Designing a minibinder for a hemerythrin-like protein

The target is a hemerythrin-like domain-containing protein from Planctomycetota, possibly a single domain of it: MTQSTLPASPAASRVAQEPAMERTNYASLCLMEHQIMQHVKDALRITLGWDVRSVGLARKVSSVQFTMQSLRRHLERVMNLEEEDGYMRSVRELKPNLYDRVANLRLEHQEFRRTLESLLPALEKVNPSDEDRFDEVCAELNAFLARIDRHDKQETELLQTAFYDDIGGEG

The starting binder has 81 residues arranged in two helices: MSEKERTKKYLEKFIKELEEFVEVIKRNMERWEREFAEEIKNVKDEEERKKERENFAEFIKYLKKEASFYKKAIENFEKAL

Predicted structure:
């Protein structure tokens, strides 16, 4: 079931319920990274939605370029954290029946990395006077944001399933 | 290197990167505020000028929230070291 509330915090909270020094540090780091990502996504959406005509276009391009660099940095950190020391390691070890879903989410991380490798150079090359090209790149950025949101939703659903199965234990 | 040592090294690097990023946000906001103040003088239609000011204010508001959040995160992780 899709929820309107952003789901990133519940995943971090559930990991934090297992009291070990490293798990407490991981949960705090994961929570912070996801909260940063939400703020960066909001900032990018605001800049992409900035309604300008010829006046202010160069500043909009610069703002989108800056915010996208922020997005790349934090997205890569979140993905690395989840893959190396986060839920992708924990769920794989503890819930073999969810291995394929984790593998699919990991494949989406690879897709995001490829998308960043394509979109960032395209955005850097944008000539502010070429409004049609900038609009095309902005559309791709909006589509990328939507894919990240869908990914985060699927991540939350996975972790809810993992905790429900752990509690319910239906044979 | 132990898992605890790897985690601490990661946190120290992460904190430093966040501190640098907060400075980048601050410098860009200052530059954009100056550029906007100059550019808005060239927008003669009053309704268009008001809309541009609102759009810019929303962007700056979110950047300020991002910077504030990073500062709080830095403080929390420094306590954990």
């Amino acid at each position: 079931m899709t929820q309107s509330t952003l789901p990133a915090s519940p995943a971090a909270s559930r990991v934090a319920q297992e009291p070990a020094m490293e798990r407490t540090n991981y949960a705090s780091l994961c929570l912070m990274e996801h909260q940063i990502m939400q703020h960066v996504k909001d900032a990018l959406r605001i800049t992409l939605g900035w309604d300008v005509r010829s006046v202010g276009l160069a500043r909009k391009v610069s703002s989108v370029q800056f915010t996208m660099q922020s997005l790349r940095r934090h997205l890569e950190r979140v993905m690395n954290l989840e893959e190396e020391d986060g839920y992708m390691r924990s769920v794989r070890e503890l819930k073999p029946n969810l291995y394929d879903r984790v593998a699919n989410l990991r494949l989406e991380h690879q897709e995001f990395r490829r998308t960043l490798e394509s979109l960032l150079p395209a955005l850097e090359k944008v000539n502010p006077s070429d409004e049609d090209r900038f609009d095309e790149v902005c559309a791709e950025l909006n589509a990328f944001l939507a894919r990240i949101d869908r990914h985060d939703k699927q991540e939350t659903e996975l972790l809810q399933t993992a905790f429900y199965d752990d509690i319910g234990g239906e044979g | 290197m132990s898992e605890k040592e790897r985690t601490k090294k990661y946190l120290e690097k992460f904190i430093k990167e966040l501190e640098e990023f907060v400075e980048v946000i601050k410098r860009n906001m200052e530059r954009w505020e100056r550029e906007f103040a100059e550019e808005i003088k060239n927008v003669k239609d009053e309704e268009e000028r008001k809309k541009e000011r609102e759009n810019f204010a929303e962007f700056i508001k979110y950047l300020k929230k991002e910077a504030s959040f990073y500062k709080k995160a830095i403080e929390n992780f420094e306590k954990a070291l």

The site is mostly helical. It includes the target's nonpolar L29, M32, I36, I46 and F66, its charged E33, R59, R73 and R77, and a loop carrying W50 and D51. All structures and binding outcomes here are computed, not measured, and only experiments could confirm these predictions. Each trial mutates the best binder so far, called the incumbent, and is compared with it.

Problem. Trial 1 makes K4→L near the start of the first helix and A80→S at the end of the second. What happens?

Solution. The modelled interaction is essentially unchanged, so the starting design remains the incumbent. K4 forms a hydrogen bond involving the backbone with target E22, whereas leucine simply rests against that residue. S80 only grazes target N25, and N28 loses contact with target F66. Neither tip seems sensitive to these substitutions.

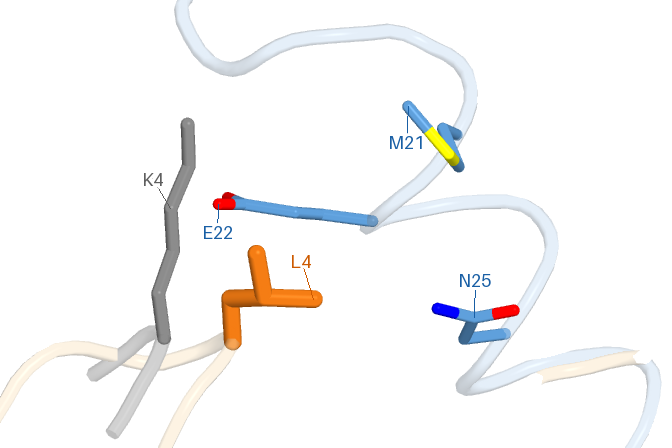
K4→L near target M21, E22 and N25, with the old side chain gray, the new one orange and target residues blue. The close-ups each come from a single predicted structure, whose polar contacts are dashed; the text goes by what most predictions agree on, which may be fewer bonds.

Problem. Trial 2 pairs E39→F in the first helix with E58→D in the second. How does it fare?

Solution. The calculation disfavors it, and it is dropped. E39 touches target V55 and forms a salt bridge with target R59, while E58 has no steady contact. The variant has no reliable pose to inspect, but phenylalanine cannot supply the charge pairing, a plausible cost.

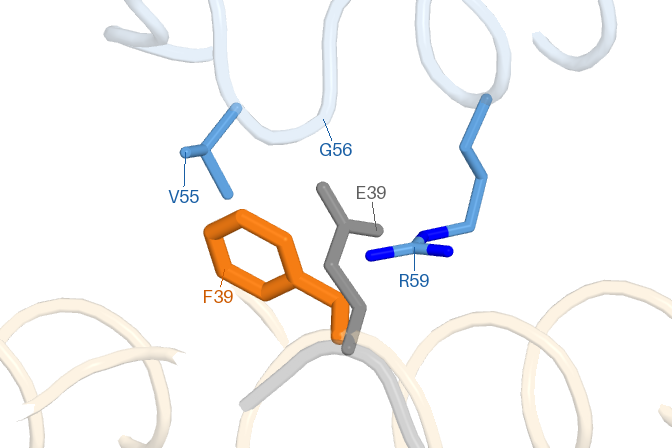
E39→F near target V55, G56 and R59, with the variant laid onto the earlier pose.

Problem. What follows from E52→L and A73→G, both in the second helix, in trial 3?

Solution. A large predicted gain makes this the new incumbent. Position 52 only brushes the target's loop before and after, and position 73 stays at the margin of target M32. Elsewhere, E58, F59 and K65 gain contacts with target I46, A43 and H39, respectively, although F21 and E66 lose some packing. The second helix may settle better, but the mutated residues' own contacts do not explain the result.

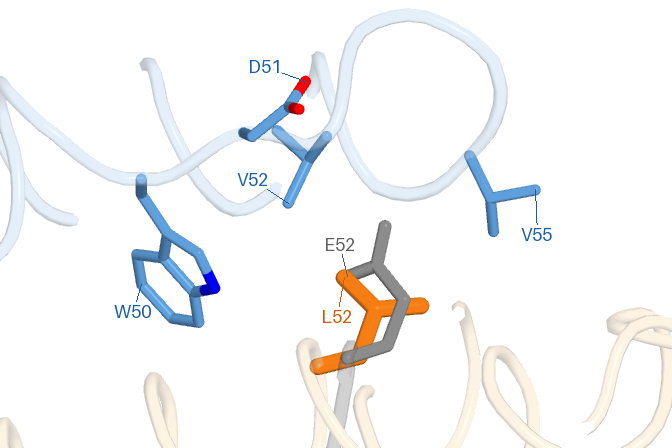
E52→L beside target W50, D51, V52 and V55.

Problem. Trial 4 tries F14→M in the first helix and V43→I in the connecting loop. Does the prediction change?

Solution. The variant is far less likely to bind, by the model, and is discarded. In the incumbent, F14 lies against target L29, M32 and R77, and V43 against target V55. Flexible methionine may fill the space less well than a ring, or isoleucine may crowd the loop. With no dependable pose, both remain guesses.

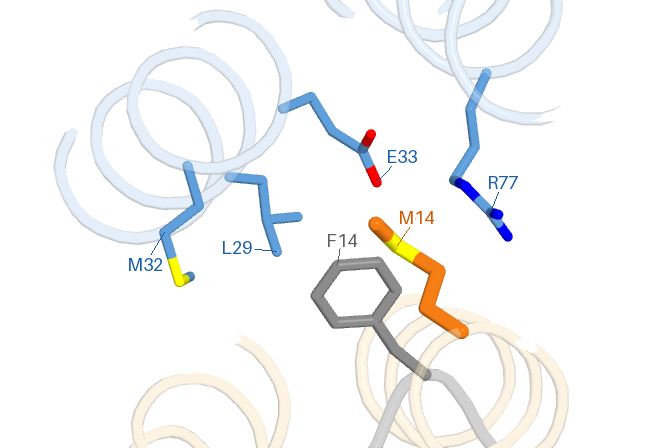
F14→M among target L29, M32, E33 and R77.

Problem. What do F56→P and F77→W do to the second helix in trial 5?

Solution. They bring a large predicted loss, and the incumbent stays. F56 contacts target W50, and F77 fits against target S28, L29 and M32. The variant cannot be placed with confidence. Proline tends to disrupt helices and tryptophan needs more room, so either could be responsible.

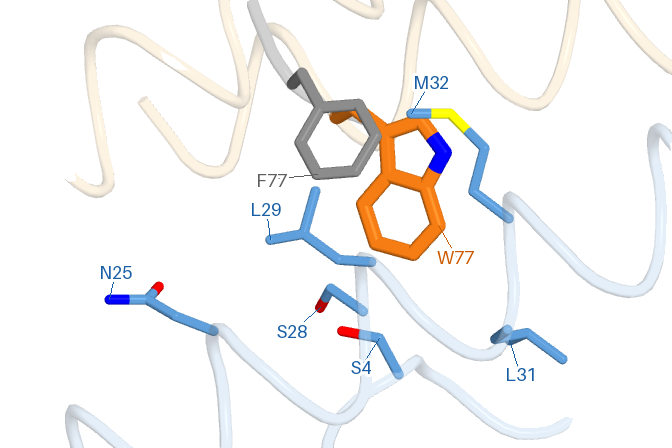
F77→W near target S28, L29, L31 and M32.

Problem. Trial 6 introduces I25→A and N42→E in the first helix. Is the pair favored?

Solution. The calculation strongly favors it, and both mutations carry forward. Alanine still touches target F66, as isoleucine did, and E42 reaches target V55 where asparagine had no steady partner. F21 moves from target R73 to F66, while E17 and E35 gain contacts with target R73 and R59. A smaller residue at 25 may let the helix seat differently, though neither mutation is tested alone.

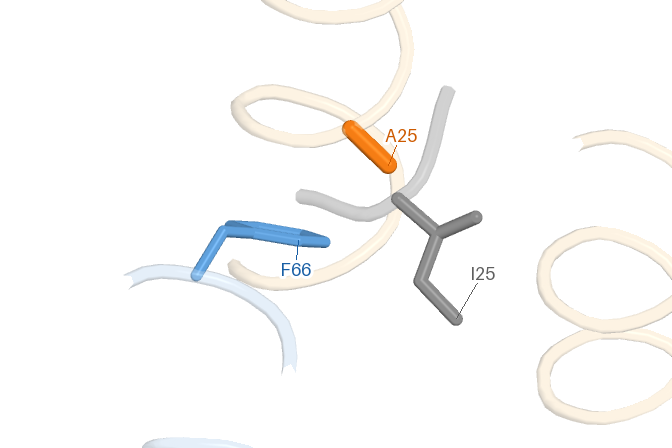
I25→A beside target F66.

Problem. How does the first helix respond to E17→Q and N28→F in trial 7?

Solution. The modelled interaction gets much weaker, and the pair is rejected. E17 lies against target R73 and forms a salt bridge with target R77, while neutral glutamine offers only a hydrogen bond to R77. F28 packs against target F66 more than asparagine did, but A25 loses that partner and W32 loses target S62. The missing charge is a plausible cause.

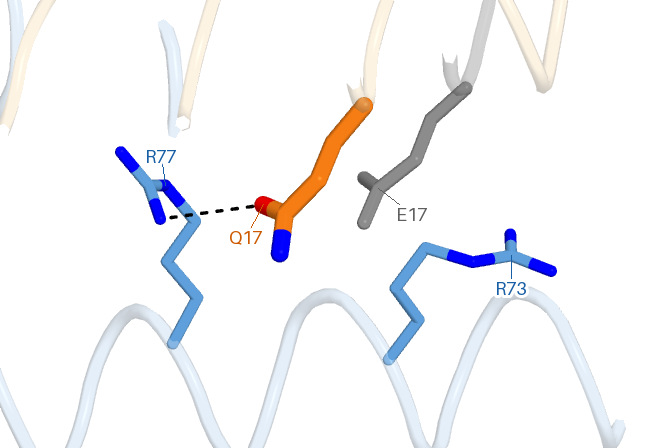
E17→Q near target R73 and R77.

Problem. Trial 8 puts F69→L and A80→K into the second helix. What is the result?

Solution. It underperforms badly in silico and is not kept. F69 spans target Q35, I36 and H39, but leucine retains only H39. Position 80 remains peripheral, skimming target S28 instead of N25. Polar links from E66 and Y70 to target R73 also vanish. Leucine seems too small to cover this patch.

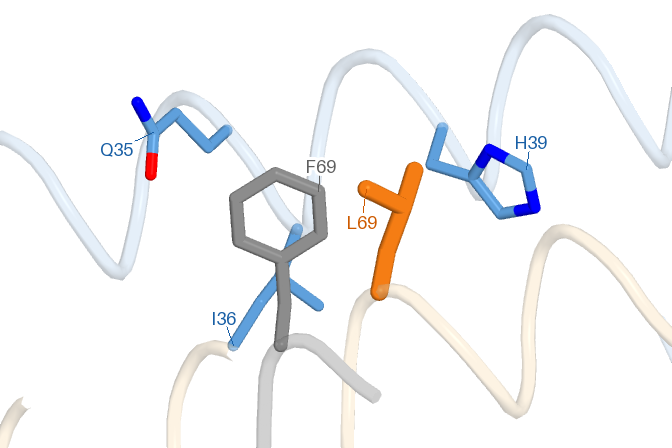
F69→L against target Q35, I36 and H39.

Problem. Trial 9 combines F21→E in the first helix with Y62→H and F77→H in the second. How does it compare?

Solution. The predicted loss is large, so the incumbent holds. The pose shifts, and position 21 trades target F66 for a salt bridge with target R73 and contact with H74. Y62 covers target H39, D42, A43 and I46, whereas histidine keeps only I46. Position 77 moves from target L29 to M32. The new salt bridge apparently cannot make up for the lost packing.

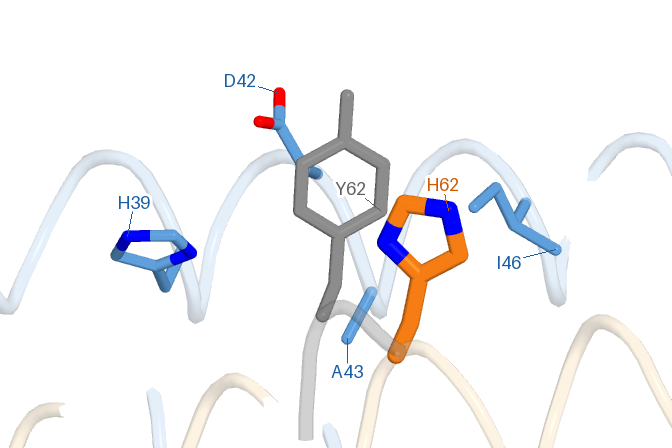
Y62→H near target H39, D42, A43 and I46.

Problem. What comes of E17→K and W32→P, both in the first helix, in trial 10?

Solution. The calculation finds little difference, and the incumbent is retained. However, the binder adopts a different pose. Position 17 leaves target R73 and R77 for D42, A43 and I46. W32 contacts target R59, S62, S63 and F66, but proline has no steady partner. A tie in another arrangement does not show that the original one tolerates these mutations.

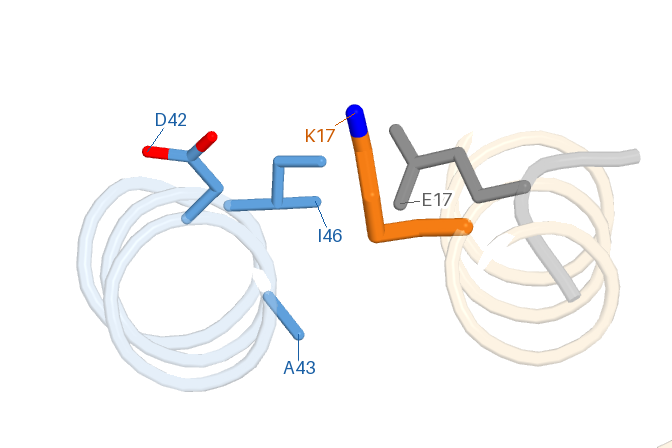
E17→K near target D42, A43 and I46, with the old binder laid onto the new pose.

Problem. Trial 11 makes F14→E and E17→G in the first helix and K65→H in the second. Which way does it go?

Solution. The modelled interaction weakens sharply, and the variant is set aside. In a shifted pose, E14 forms a salt bridge with target R77, but it gives up phenylalanine's contact with target M32 and sits near the like-charged target E33. G17 loses the glutamate's bridge to R77, and H65 loses lysine's contact with target H39. Charge repulsion and reduced packing may both contribute.

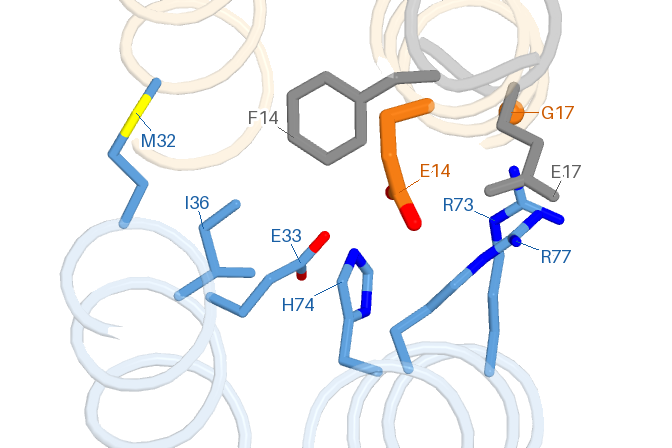
F14→E and E17→G near target M32, E33, R73 and R77.

Problem. Do T7→M and R31→K in the first helix make a difference in trial 12?

Solution. The variant performs about as well in silico, leaving the incumbent in place. Threonine hardly reaches target N25, while the longer methionine lies along target N25, Y26 and L29. Position 31 keeps its charge and its glancing contact with target S62. Added contact does not necessarily improve the prediction.

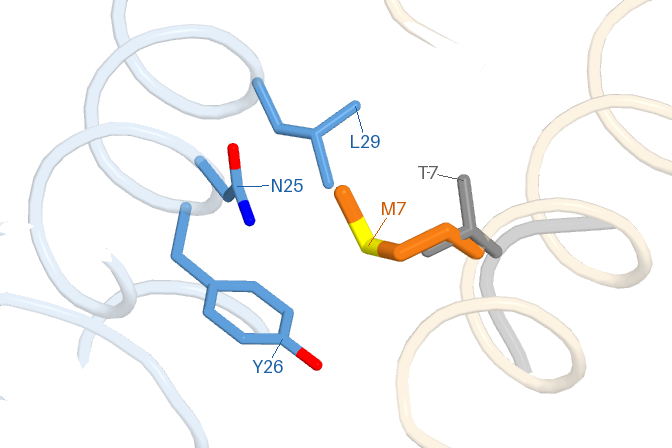
T7→M beside target N25, Y26 and L29.

Problem. Trial 13 tests F21→H in the first helix with K65→I in the second. What does the model say?

Solution. This pair is strongly disfavored by the calculation and goes no further. H21 keeps target F66 and adds S70, and I65 touches target H39 as lysine did. These contacts alone do not explain the result. Histidine's polarity may suit F66 poorly, and there are losses elsewhere, including L63's contact with F66 and E66's salt bridge with target R73.

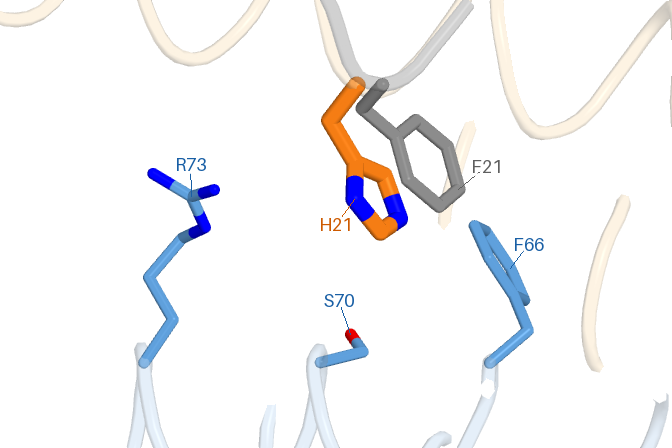
F21→H near target F66, S70 and R73.

Problem. What is the effect of W32→F and E35→Q in the first helix in trial 14?

Solution. By the model, binding becomes much less likely, so neither is adopted. W32 packs across target R59, S62, S63 and F66 and hydrogen-bonds to S62, while E35 lies against R59. No trustworthy pose emerges for the variant. Phenylalanine lacks tryptophan's breadth and hydrogen-bond donor, and glutamine lacks a charge to complement arginine, so either change could matter.

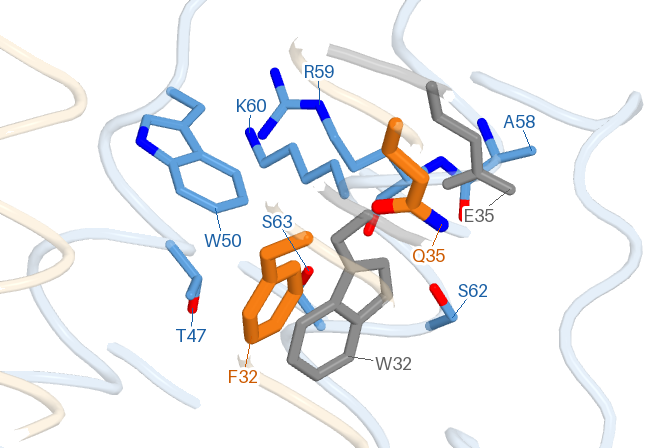
W32→F and E35→Q near target W50, R59, S62 and S63, with the variant laid onto the earlier pose.

Problem. Trial 15 makes F69→L, F77→V and A80→T in the second helix. How does this combination do?

Solution. It falls far behind in silico, and the incumbent stands. L69 again keeps target H39 while losing Q35 and I36. V77 only skims target L29, which phenylalanine packs against, and T80 loses alanine's faint contact with target N25. Both variants carrying L69 fare poorly, which suggests that the ring matters without isolating its effect.

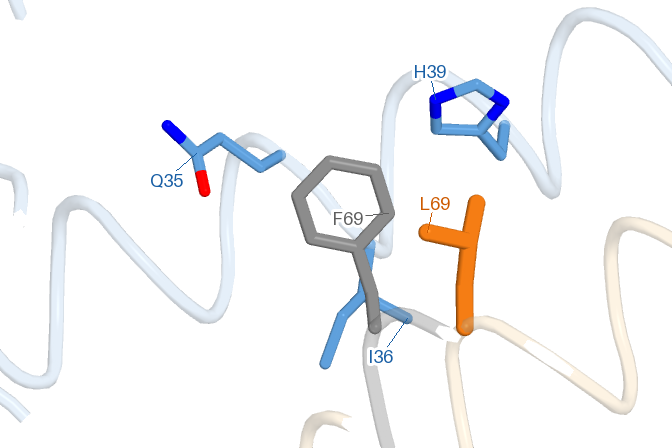
F69→L beside target Q35, I36 and H39.

Problem. Trial 16 brings together T7→M, F14→Y and N28→F in the first helix. What is the outcome?

Solution. The modelled interaction gets stronger, and this becomes the incumbent. M7 reaches target N25 and Y26, and F28 packs against target F66, which asparagine scarcely touched. Y14 keeps target R77, exchanges M32 for L29 and hydrogen-bonds to target E33. F21 also moves from target F66 to R73 and H74. Since M7 appeared in a tie and F28 in a predicted loss, the tyrosine hydroxyl is an appealing explanation, but the combination may be what counts.

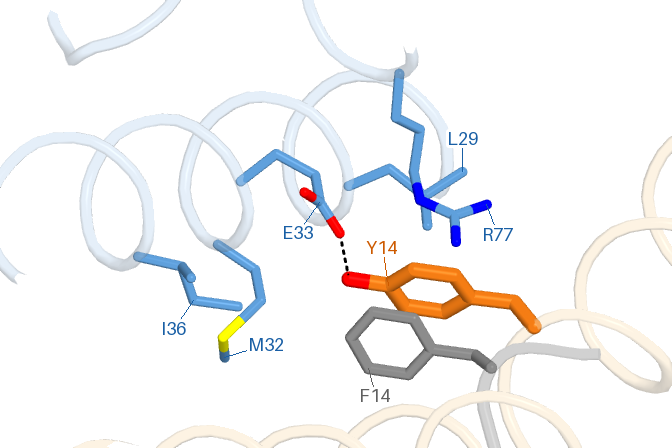
F14→Y among target L29, M32, E33, I36 and R77.

The trial 16 design is the best overall, with a confidently modelled interface and a large predicted gain over the start. It carries T7→M, F14→Y, I25→A, N28→F, N42→E, E52→L and A73→G.

Its sequence is: MSEKERMKKYLEKYIKELEEFVEVAKRFMERWEREFAEEIKEVKDEEERKKLRENFAEFIKYLKKEASFYKKGIENFEKAL

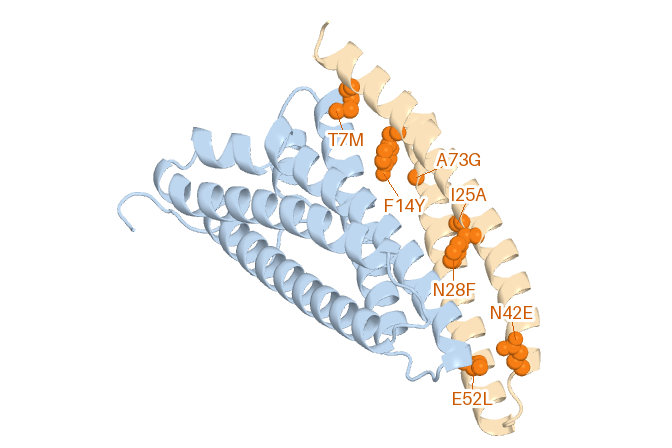
The final complex, with the target pale blue, the binder pale orange and side chains that differ from the start as orange spheres.

The predictions favor a binder with aromatic side chains along both helices, although every inference here comes from mutations made together. In the first helix, Y14 meets target L29, E33 and R77, F21 meets target R73 and H74, F28 meets target F66, and W32 meets target W50, R59 and S63. In the second, F59 lies against target T47 and W50, Y62 spans target H39 to I46, F69 covers target Q35, I36 and H39, and F77 rests on target L29 and M32.

Around this packing, the favored design pairs opposite charges: E17 with target R77, E35 and E39 with target R59, and K51 with target D51. It also has small residues at binder positions 25 and 73 and leucine at 52, although their roles are less clear.

The calculations argue against shrinking the binder's interface rings or replacing them with charged or more polar small side chains, removing the acids that face target arginines, and placing an acid at binder position 14 beside target E33. Helical prolines also call for caution, since one accompanies a large predicted loss and the other a different pose.